# Mutating a nanobody against a Nocardioides SRPBCC protein

The target is an SRPBCC domain-containing protein from Nocardioides, possibly just one domain of it.

Target sequence: MIELAHRAKKLPPPPHVVFESLAEPRRTGGRPWLFLEPDEVDPRVLVAEPPERVVWSSLWPSRPDDEIHFAVLPHENETRLVFTHLSPLPLPDDPTLRHLRRRINVLLWADLRESYDA

Starting nanobody (VHH): QVQLQESGGGLVQAGGSLRLSCAASGTTGSIKVMGWYRQAPGKEREFVATIDRDLYPYYADSVKGRFTISRDNAKNTVYLQMNSLKPEDTAVYYCAVRLKSRIPDELGPLYWGQGTQVTVSS

Predicted structure:
């Protein structure tokens, strides 16, 4: 598989909180955060290795074999979340690549991040 | 090369207890996470419990309150105290160990034990 995107950023909660959000993104006890576009689908959790590793299936029906790999790393009392978007397909054109990257970045660094606000 | 030595499996009656141990050797690197997975015949391997270096435990819902994971960082050894055992706990239990990665922002390698059989009779 080839890498389409890779980003690492800090999130305020400790690793176990971030892991749980990624392993059960639709859980009823948490603030909703997985706000998908009409052309997107819920990911399946292909791998969950607490507290450090989650792998999602693709959000996009047009790219059904893509995977989003998460490494949930401790950083002091917080988390450094790393995602890598992998695909068996060749690099798409620039507009498509920018769109795929934007969607994951918005979901994680805006929607998920804001779900942890008091 | 990391080697994992598991012990403590066996046959026990329902309601009984077993204590599993797994010692990791042959590493020059830091062990981040240690834990246990299990596989019953005809089923996929499933998560049971893990514990990080700060001794924070994680449990599958099916074992919460009955199993206790612990870790001795000086001995690189993880333990699973299994109480109130049920026939559905019957499985091969695998030790799993993840080392700290030498590459920033990556997970380290994951190593598996050979497994130890736990059989709970009614």
């Amino acid at each position: 598989m080839i890498e389409l995107a890779h980003r690492a950023k800090k999130l305020p909660p400790p690793p176990h909180v971030v892991f749980e959000s990624l392993a059960e993104p639709r859980r009823t006890g948490g603030r909703p955060w997985l706000f998908l576009e009409p052309d997107e689908v819920d990911p399946r959790v292909l791998v969950a290795e607490p507290p450090e590793r989650v792998v999602w299936s693709s959000l996009w029906p047009s790219r059904p074999d893509d995977e989003i790999h998460f490494a949930v790393l401790p950083h002091e009392n917080e988390t450094r979340l790393v995602f890598t978007h992998l695909s068996p397909l060749p690099l798409p054109d620039d507009p498509t690549l920018r769109h795929l990257r934007r969607r994951i970045n918005v979901l994680l660094w805006a929607d998920l991040r804001e779900s942890y606000d008091a | 090369q990391v080697q994992l030595q598991e012990s403590g499996g066996g046959l026990v009656q329902a309601g009984g207890s077993l204590r599993l141990s797994c010692a990791a050797s042959g590493t020059t690197g830091s062990i981040k996470v240690m834990g246990w997975y299990r596989q019953a015949p005809g089923k996929e391997r499933e998560f049971v419990a893990t514990i990080d270096r700060d001794l924070y435990p994680y449990y599958a819902d099916s074992v919460k309150g009955r199993f206790t994971i612990s870790r001795d960082n000086a001995k690189n050894t993880v333990y699973l105290q299994m109480n109130s055992l049920k026939p559905e706990d019957t499985a091969v239990y695998y030790c799993a160990v993840r080392l700290k990665s030498r590459i920033p922002d990556e997970l380290g390698p994951l190593y598996w034990g050979q497994g130890t059989q736990v059989t709970v009779s009614s």

The site centers on the target's P50 and P51 loop, flanked by acidic E49 and E52. Around it lie helix residue H16 and strand residues including R53, A71, L73, R80 and V82.

All structures and binding effects here are computed, not measured. Numbering is sequential along each chain, with no antibody scheme. Each step mutates the reference, meaning the best nanobody so far.

## Step 1: V33I/Y58F/L107F

The predicted outcome for V33I/Y58F/L107F is a large loss of affinity. In the reference, V33 (CDR1) rests on target P51 and E52, Y58 (CDR2) on target H16, P50 and P51, and L107 (CDR3) on target E52, R53 and A71. The mutant cannot be placed reliably. Extra bulk at 33 or 107 may be responsible, but neither is isolated.

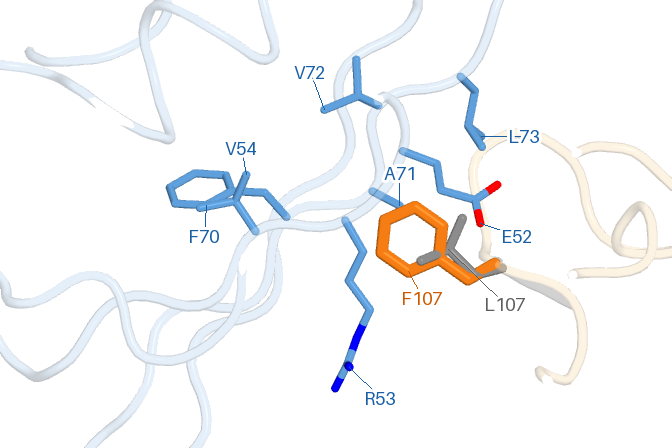
L107F overlaid on the earlier pose, with the old side chain gray, the new one orange, and target residues including E52, R53 and A71 blue. The close-ups each come from a single predicted structure, whose polar contacts are dashed; some don't hold up in repeat predictions, and the text doesn't count them.

## Step 2: Y56T/L107R/L110Y

With Y56T/L107R/L110Y, predicted affinity falls sharply. Binder Y56 (CDR2) lies against target H16 in the reference, and L110 (CDR3) grazes target E49. No convincing complex emerges for the mutant. Shortening 56 could remove packing, while arginine at 107 would bring positive charge near target R53.

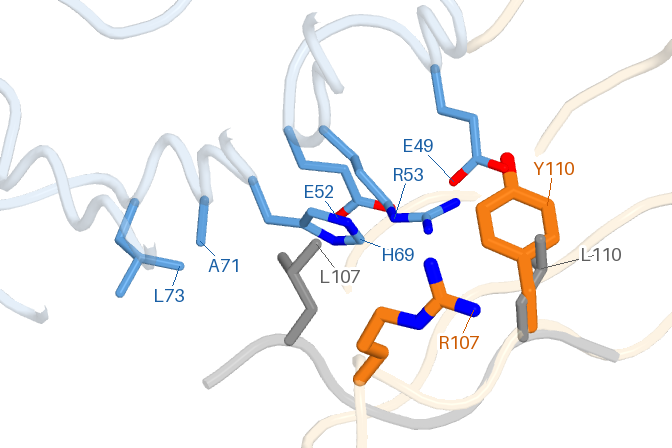
L107R and L110Y on the earlier pose, near target E49, E52, R53 and A71.

## Step 3: K32N/Y58F

Predicted affinity for K32N/Y58F is improved. In CDR1, K32 gives up a salt bridge to target E52, and asparagine only brushes target E52 and P74. Binder F58 keeps the tyrosine's contacts and also reaches target F19. Dropping the hydroxyl may suit this largely nonpolar patch, though either mutation could supply the gain. Both carry forward.

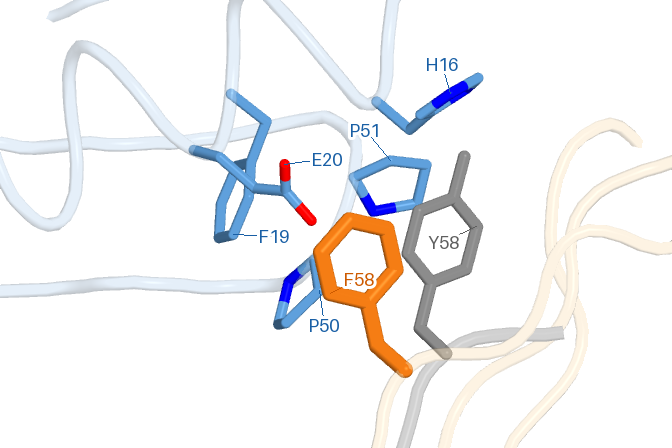
Y58F among target H16, F19, P50 and P51.

## Step 4: T50V/R53L/R98Y

If T50V/R53L/R98Y goes ahead, the reference remains the better predicted binder by far. Binder T50 (CDR2) hydrogen-bonds to the target P50 backbone, and R98 (CDR3) forms salt bridges with target E49 and E52. The binder's own R53 just skims target P74. Valine lacks the hydroxyl and tyrosine the charge, which may explain why the mutant has no dependable pose.

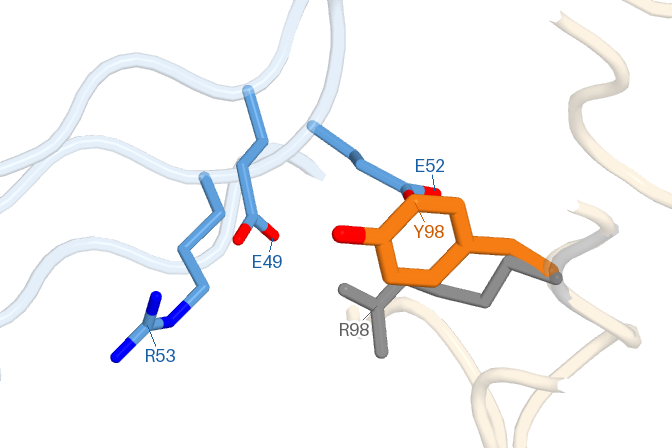
R98Y on the earlier pose, beside target E49, E52 and R53.

## Step 5: V33P/Y56N/D105S

V33P/Y56N/D105S seems highly unfavorable to predicted binding. In the reference, D105 (CDR3) lies against target R80 and V82 and pairs with the arginine's charge, which serine cannot do. Proline may also distort CDR1, and asparagine offers target H16 less surface. The mutant's placement is too uncertain to choose among these explanations.

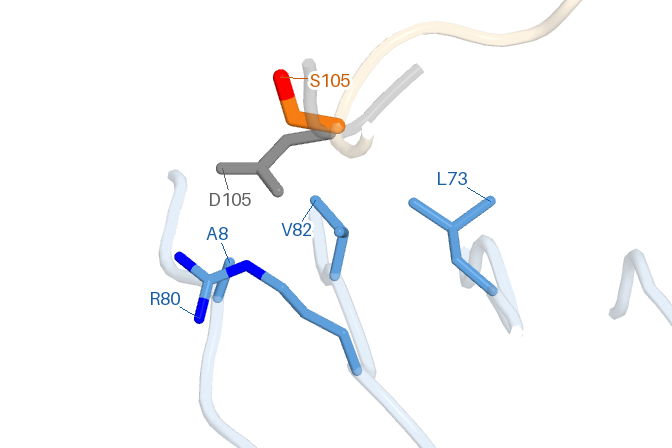
D105S on the earlier pose, with target A8, L73, R80 and V82.

## Step 6: L55G/Y56R/E106T

Once L55G/Y56R/E106T is made, the modelled interaction is strengthened. Binder R56 keeps the packing against target H16 and adds a hydrogen bond to it. Position 55 (CDR2) has no steady contact before or after, and 106 (CDR3) still only grazes target L73. The hydrogen bond is the visible change, but loop flexibility or removal of a negative charge could also contribute. This becomes the reference.

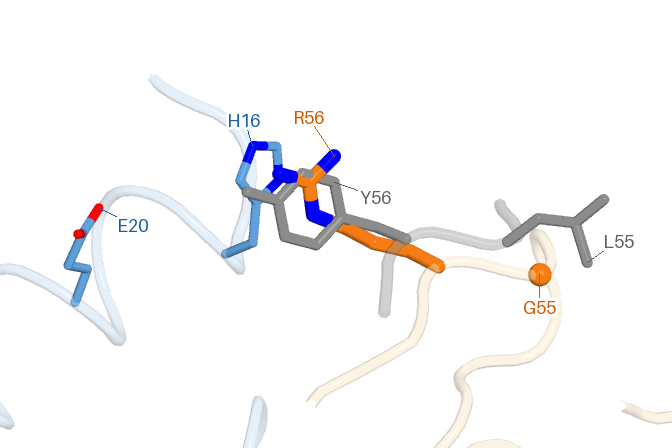
Y56R and L55G, with target H16 and E20.

## Step 7: V33G/R56L

For V33G/R56L, the prediction is a large loss of affinity. Binder G33 loses valine's hold on target P51 and E52, and L56 no longer engages target H16. Binder T50 also trades its hydrogen bond to the target P50 backbone for packing against P51, suggesting a disturbance that spreads beyond the mutated positions.

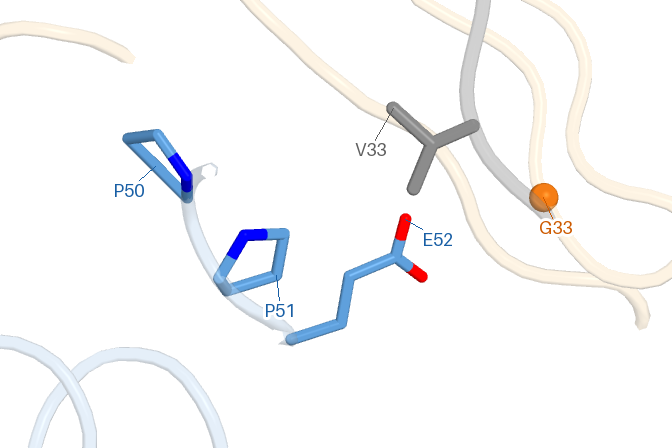
V33G beside target P50, P51 and E52.

## Step 8: R56Y/F58Y

With R56Y/F58Y, computed affinity drops steeply. In the reference both positions engage target H16, and F58 also covers the target prolines. The mutant has no trustworthy pose, even though these same tyrosines make contacts in the starting design. The contacts don't explain this, but the intervening mutations at 32, 55 and 106 may alter what CDR2 tolerates.

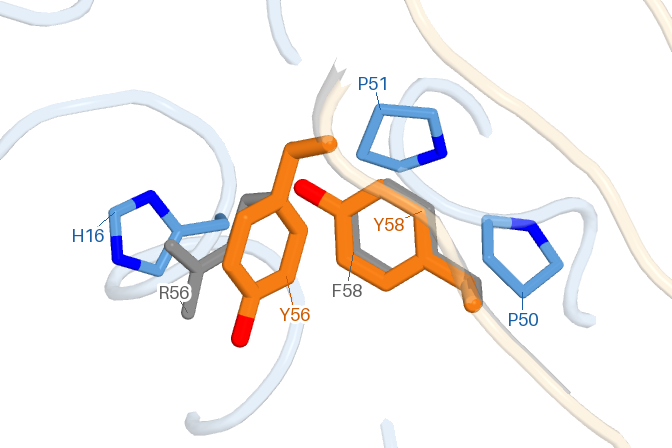
F58Y and R56Y on the earlier pose, near target H16, P50 and P51.

## Step 9: T50I/R56Y/F58Y

Predicted affinity for T50I/R56Y/F58Y is badly compromised. Isoleucine cannot make threonine's hydrogen bond to the target P50 backbone, and the binding geometry is again unresolved. Because the tyrosine pair already fares poorly, this says little about T50I except that it offers no rescue.

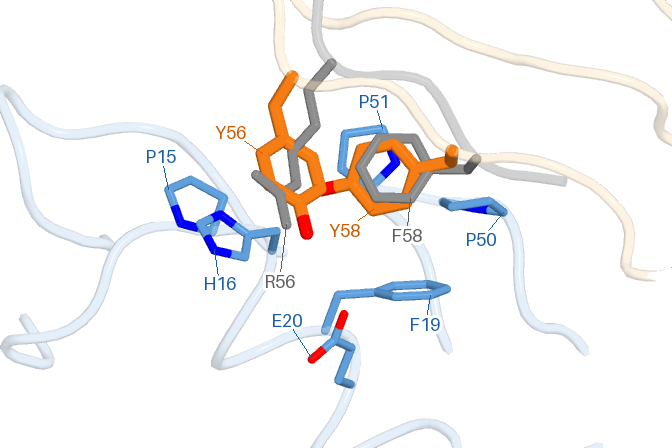
F58Y and R56Y, with target H16, F19, P50 and P51.

## Step 10: N32I/L107K

If N32I/L107K is adopted, the reference is expected to remain much the better binder. Binder N32 has only a glancing contact with target E52, whereas L107 nestles among target E52, R53, A71 and L73. Putting a charge into that packed spot is the likelier problem, though there is no reliable mutant complex to check.

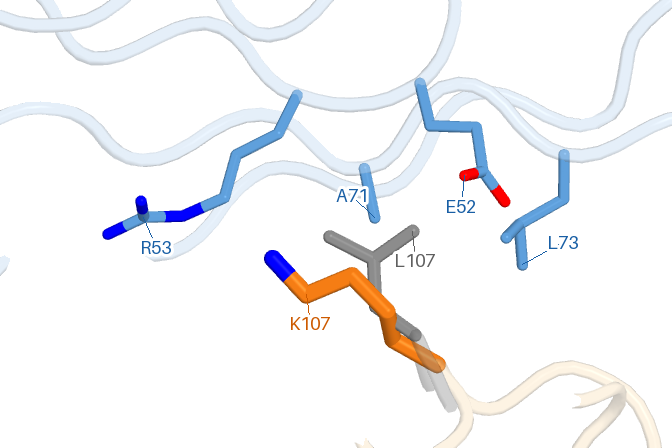
L107K on the earlier pose, among target E52, R53, A71 and L73.

## Step 11: I103S/L110R

I103S/L110R appears roughly inconsequential for predicted binding. Position 103 (CDR3) makes no lasting contact either way, while R110 turns a light touch on target E49 into a salt bridge. The cost of taking charged groups out of water may cancel that benefit, or I103S may offset it. Neither mutation is kept.

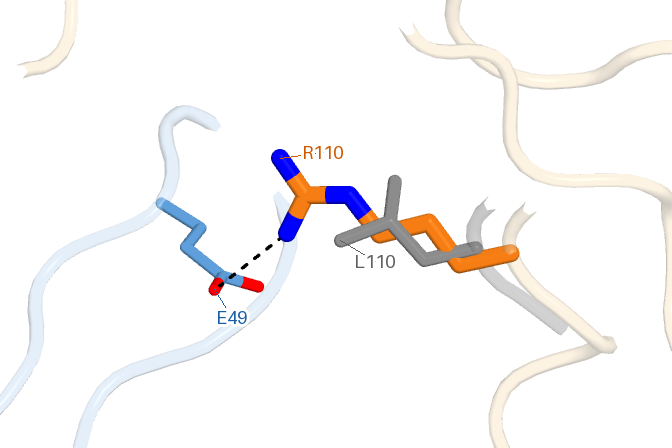
L110R beside target E49.

## Step 12: R98K/L107S

Once R98K/L107S is made, the predicted interaction is severely undermined, and no clear binding mode remains. Lysine keeps the charge but lacks the broad guanidinium group with which R98 spans target E49 and E52. Serine removes most of the nonpolar surface facing target A71 and L73. Either loss could matter.

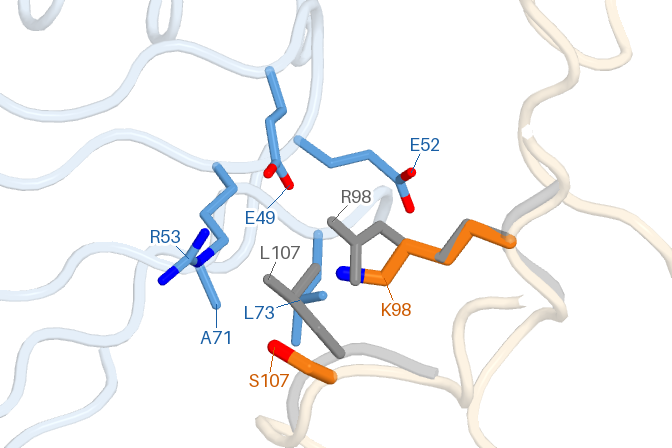
L107S and R98K on the earlier pose, with target E49, E52, R53, A71 and L73.

## Step 13: V33E/L107K

The computed outcome for V33E/L107K is a large affinity loss. Both mutations replace nonpolar packing residues with charged ones, and E33 would sit near the like charge of target E52. The mutant finds no settled position. L107K is shared with step 10, which adds suspicion without isolating it.

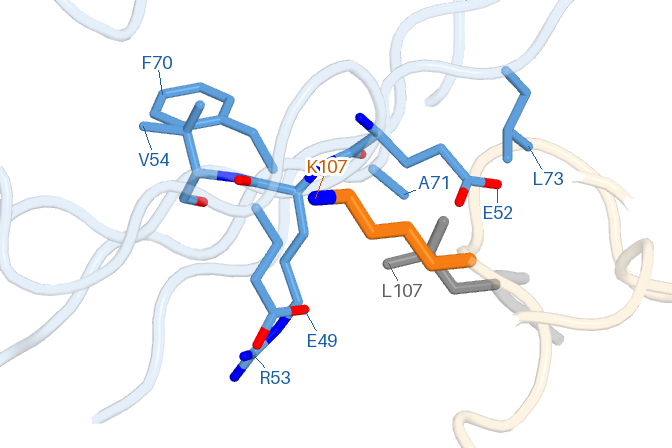
L107K on the earlier pose, near target E52, R53, A71 and L73.

## Step 14: R56K/R98H

With R56K/R98H, expected affinity falls a long way. Lysine may not reproduce arginine's fit against target H16. Histidine, shorter and mostly neutral, is a poor substitute for reaching target E49 and E52. Both readings rest on the reference, since the mutant's pose is uncertain.

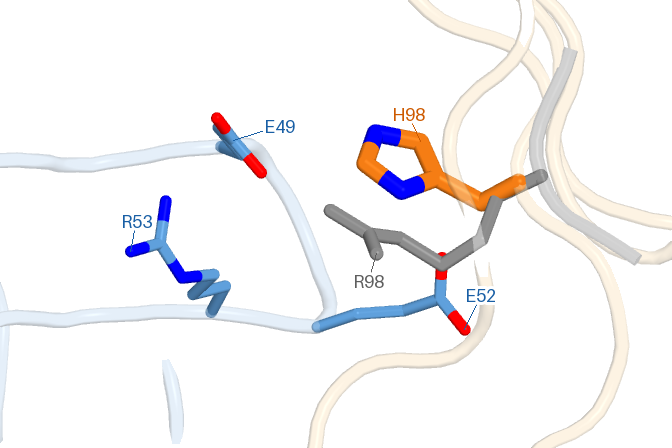
R98H on the earlier pose, beside target E49, E52 and R53.

## Step 15: D52T/P57A

Modelled affinity for D52T/P57A is improved. In CDR2, D52 has no steady contact, but T52 settles against target P51, plausibly because a neutral, methyl-bearing side chain suits the proline ring. Position 57 makes no stable contact either way, though it could affect loop shape.

Elsewhere, binder L110 now packs against target E49, V33 loses target P51, and R56 loses its hydrogen bond to target H16, so that bond looks dispensable. Both mutations carry forward.

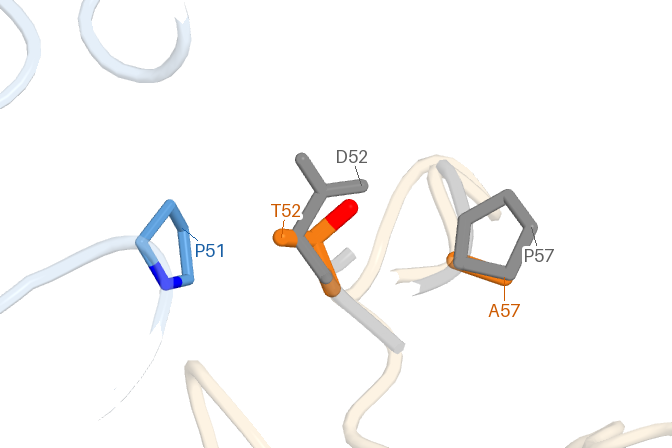
D52T and P57A, with target P51.

## Step 16: V33K/F58N/T106F

If V33K/F58N/T106F goes ahead, the reference stays far ahead in predicted binding. F58N removes the ring covering target H16, P50 and P51. V33K replaces a compact contact with target E52, and T106F adds bulk near target L73. The mutant cannot be positioned with confidence, so any attraction between binder K33 and target E52 seems insufficient to compensate.

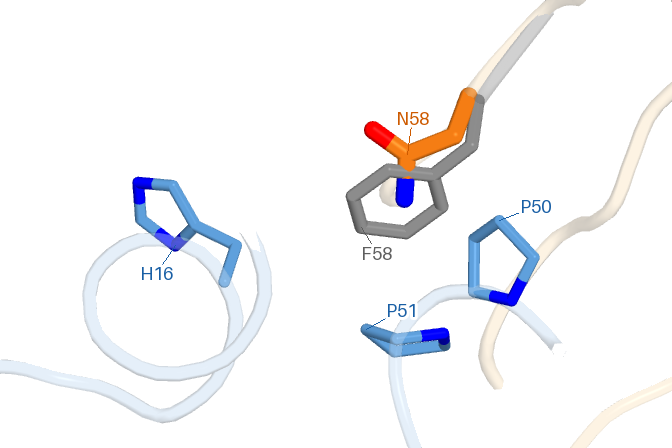
F58N on the earlier pose, near target H16, P50 and P51.

## The final design

The best design comes from step 15 and carries K32N/D52T/L55G/Y56R/P57A/Y58F/E106T. Its predicted binding is far better than the starting nanobody's, and its interface is modelled with confidence.

Final sequence: QVQLQESGGGLVQAGGSLRLSCAASGTTGSINVMGWYRQAPGKEREFVATITRDGRAFYADSVKGRFTISRDNAKNTVYLQMNSLKPEDTAVYYCAVRLKSRIPDTLGPLYWGQGTQVTVSS

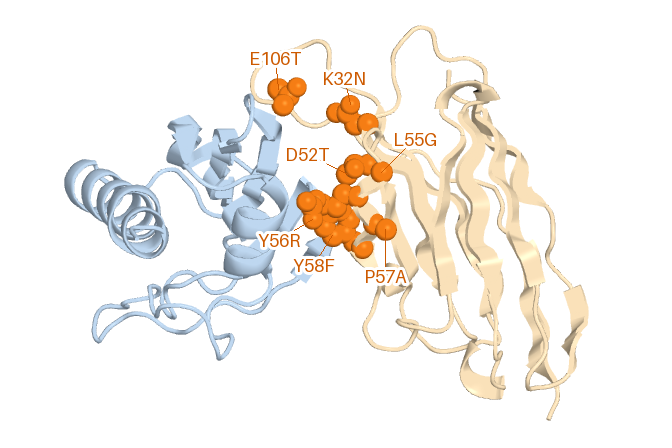
The final complex, with the target pale blue, the binder pale orange, and side chains that differ from the start as orange spheres.

## What this target wants

Around target H16, P50 and P51, the predictions favor close packing. Binder F58 covers that patch, framework F47 meets target P50, and T52 meets target P51. Binder T50 supplies a hydroxyl for the target backbone, and R56 lies against target H16.

At target E49 and E52, they favor arginine at binder 98, supported by compact V33 and nonpolar L110. Along the strands, they favor leucine at binder 107 against target E52, R53, A71 and L73, and aspartate at binder 105 opposite target R80.

The predictions argue against charged, small polar or aromatic residues at 107, replacing V33, T50, R98 or D105, and swapping out R56 or F58 once they are in place. All these mutations come in combinations, so each positional preference is an inference. Adding salt bridges is no shortcut either: one design gains a bridge with about the same predicted affinity, while another loses one and improves.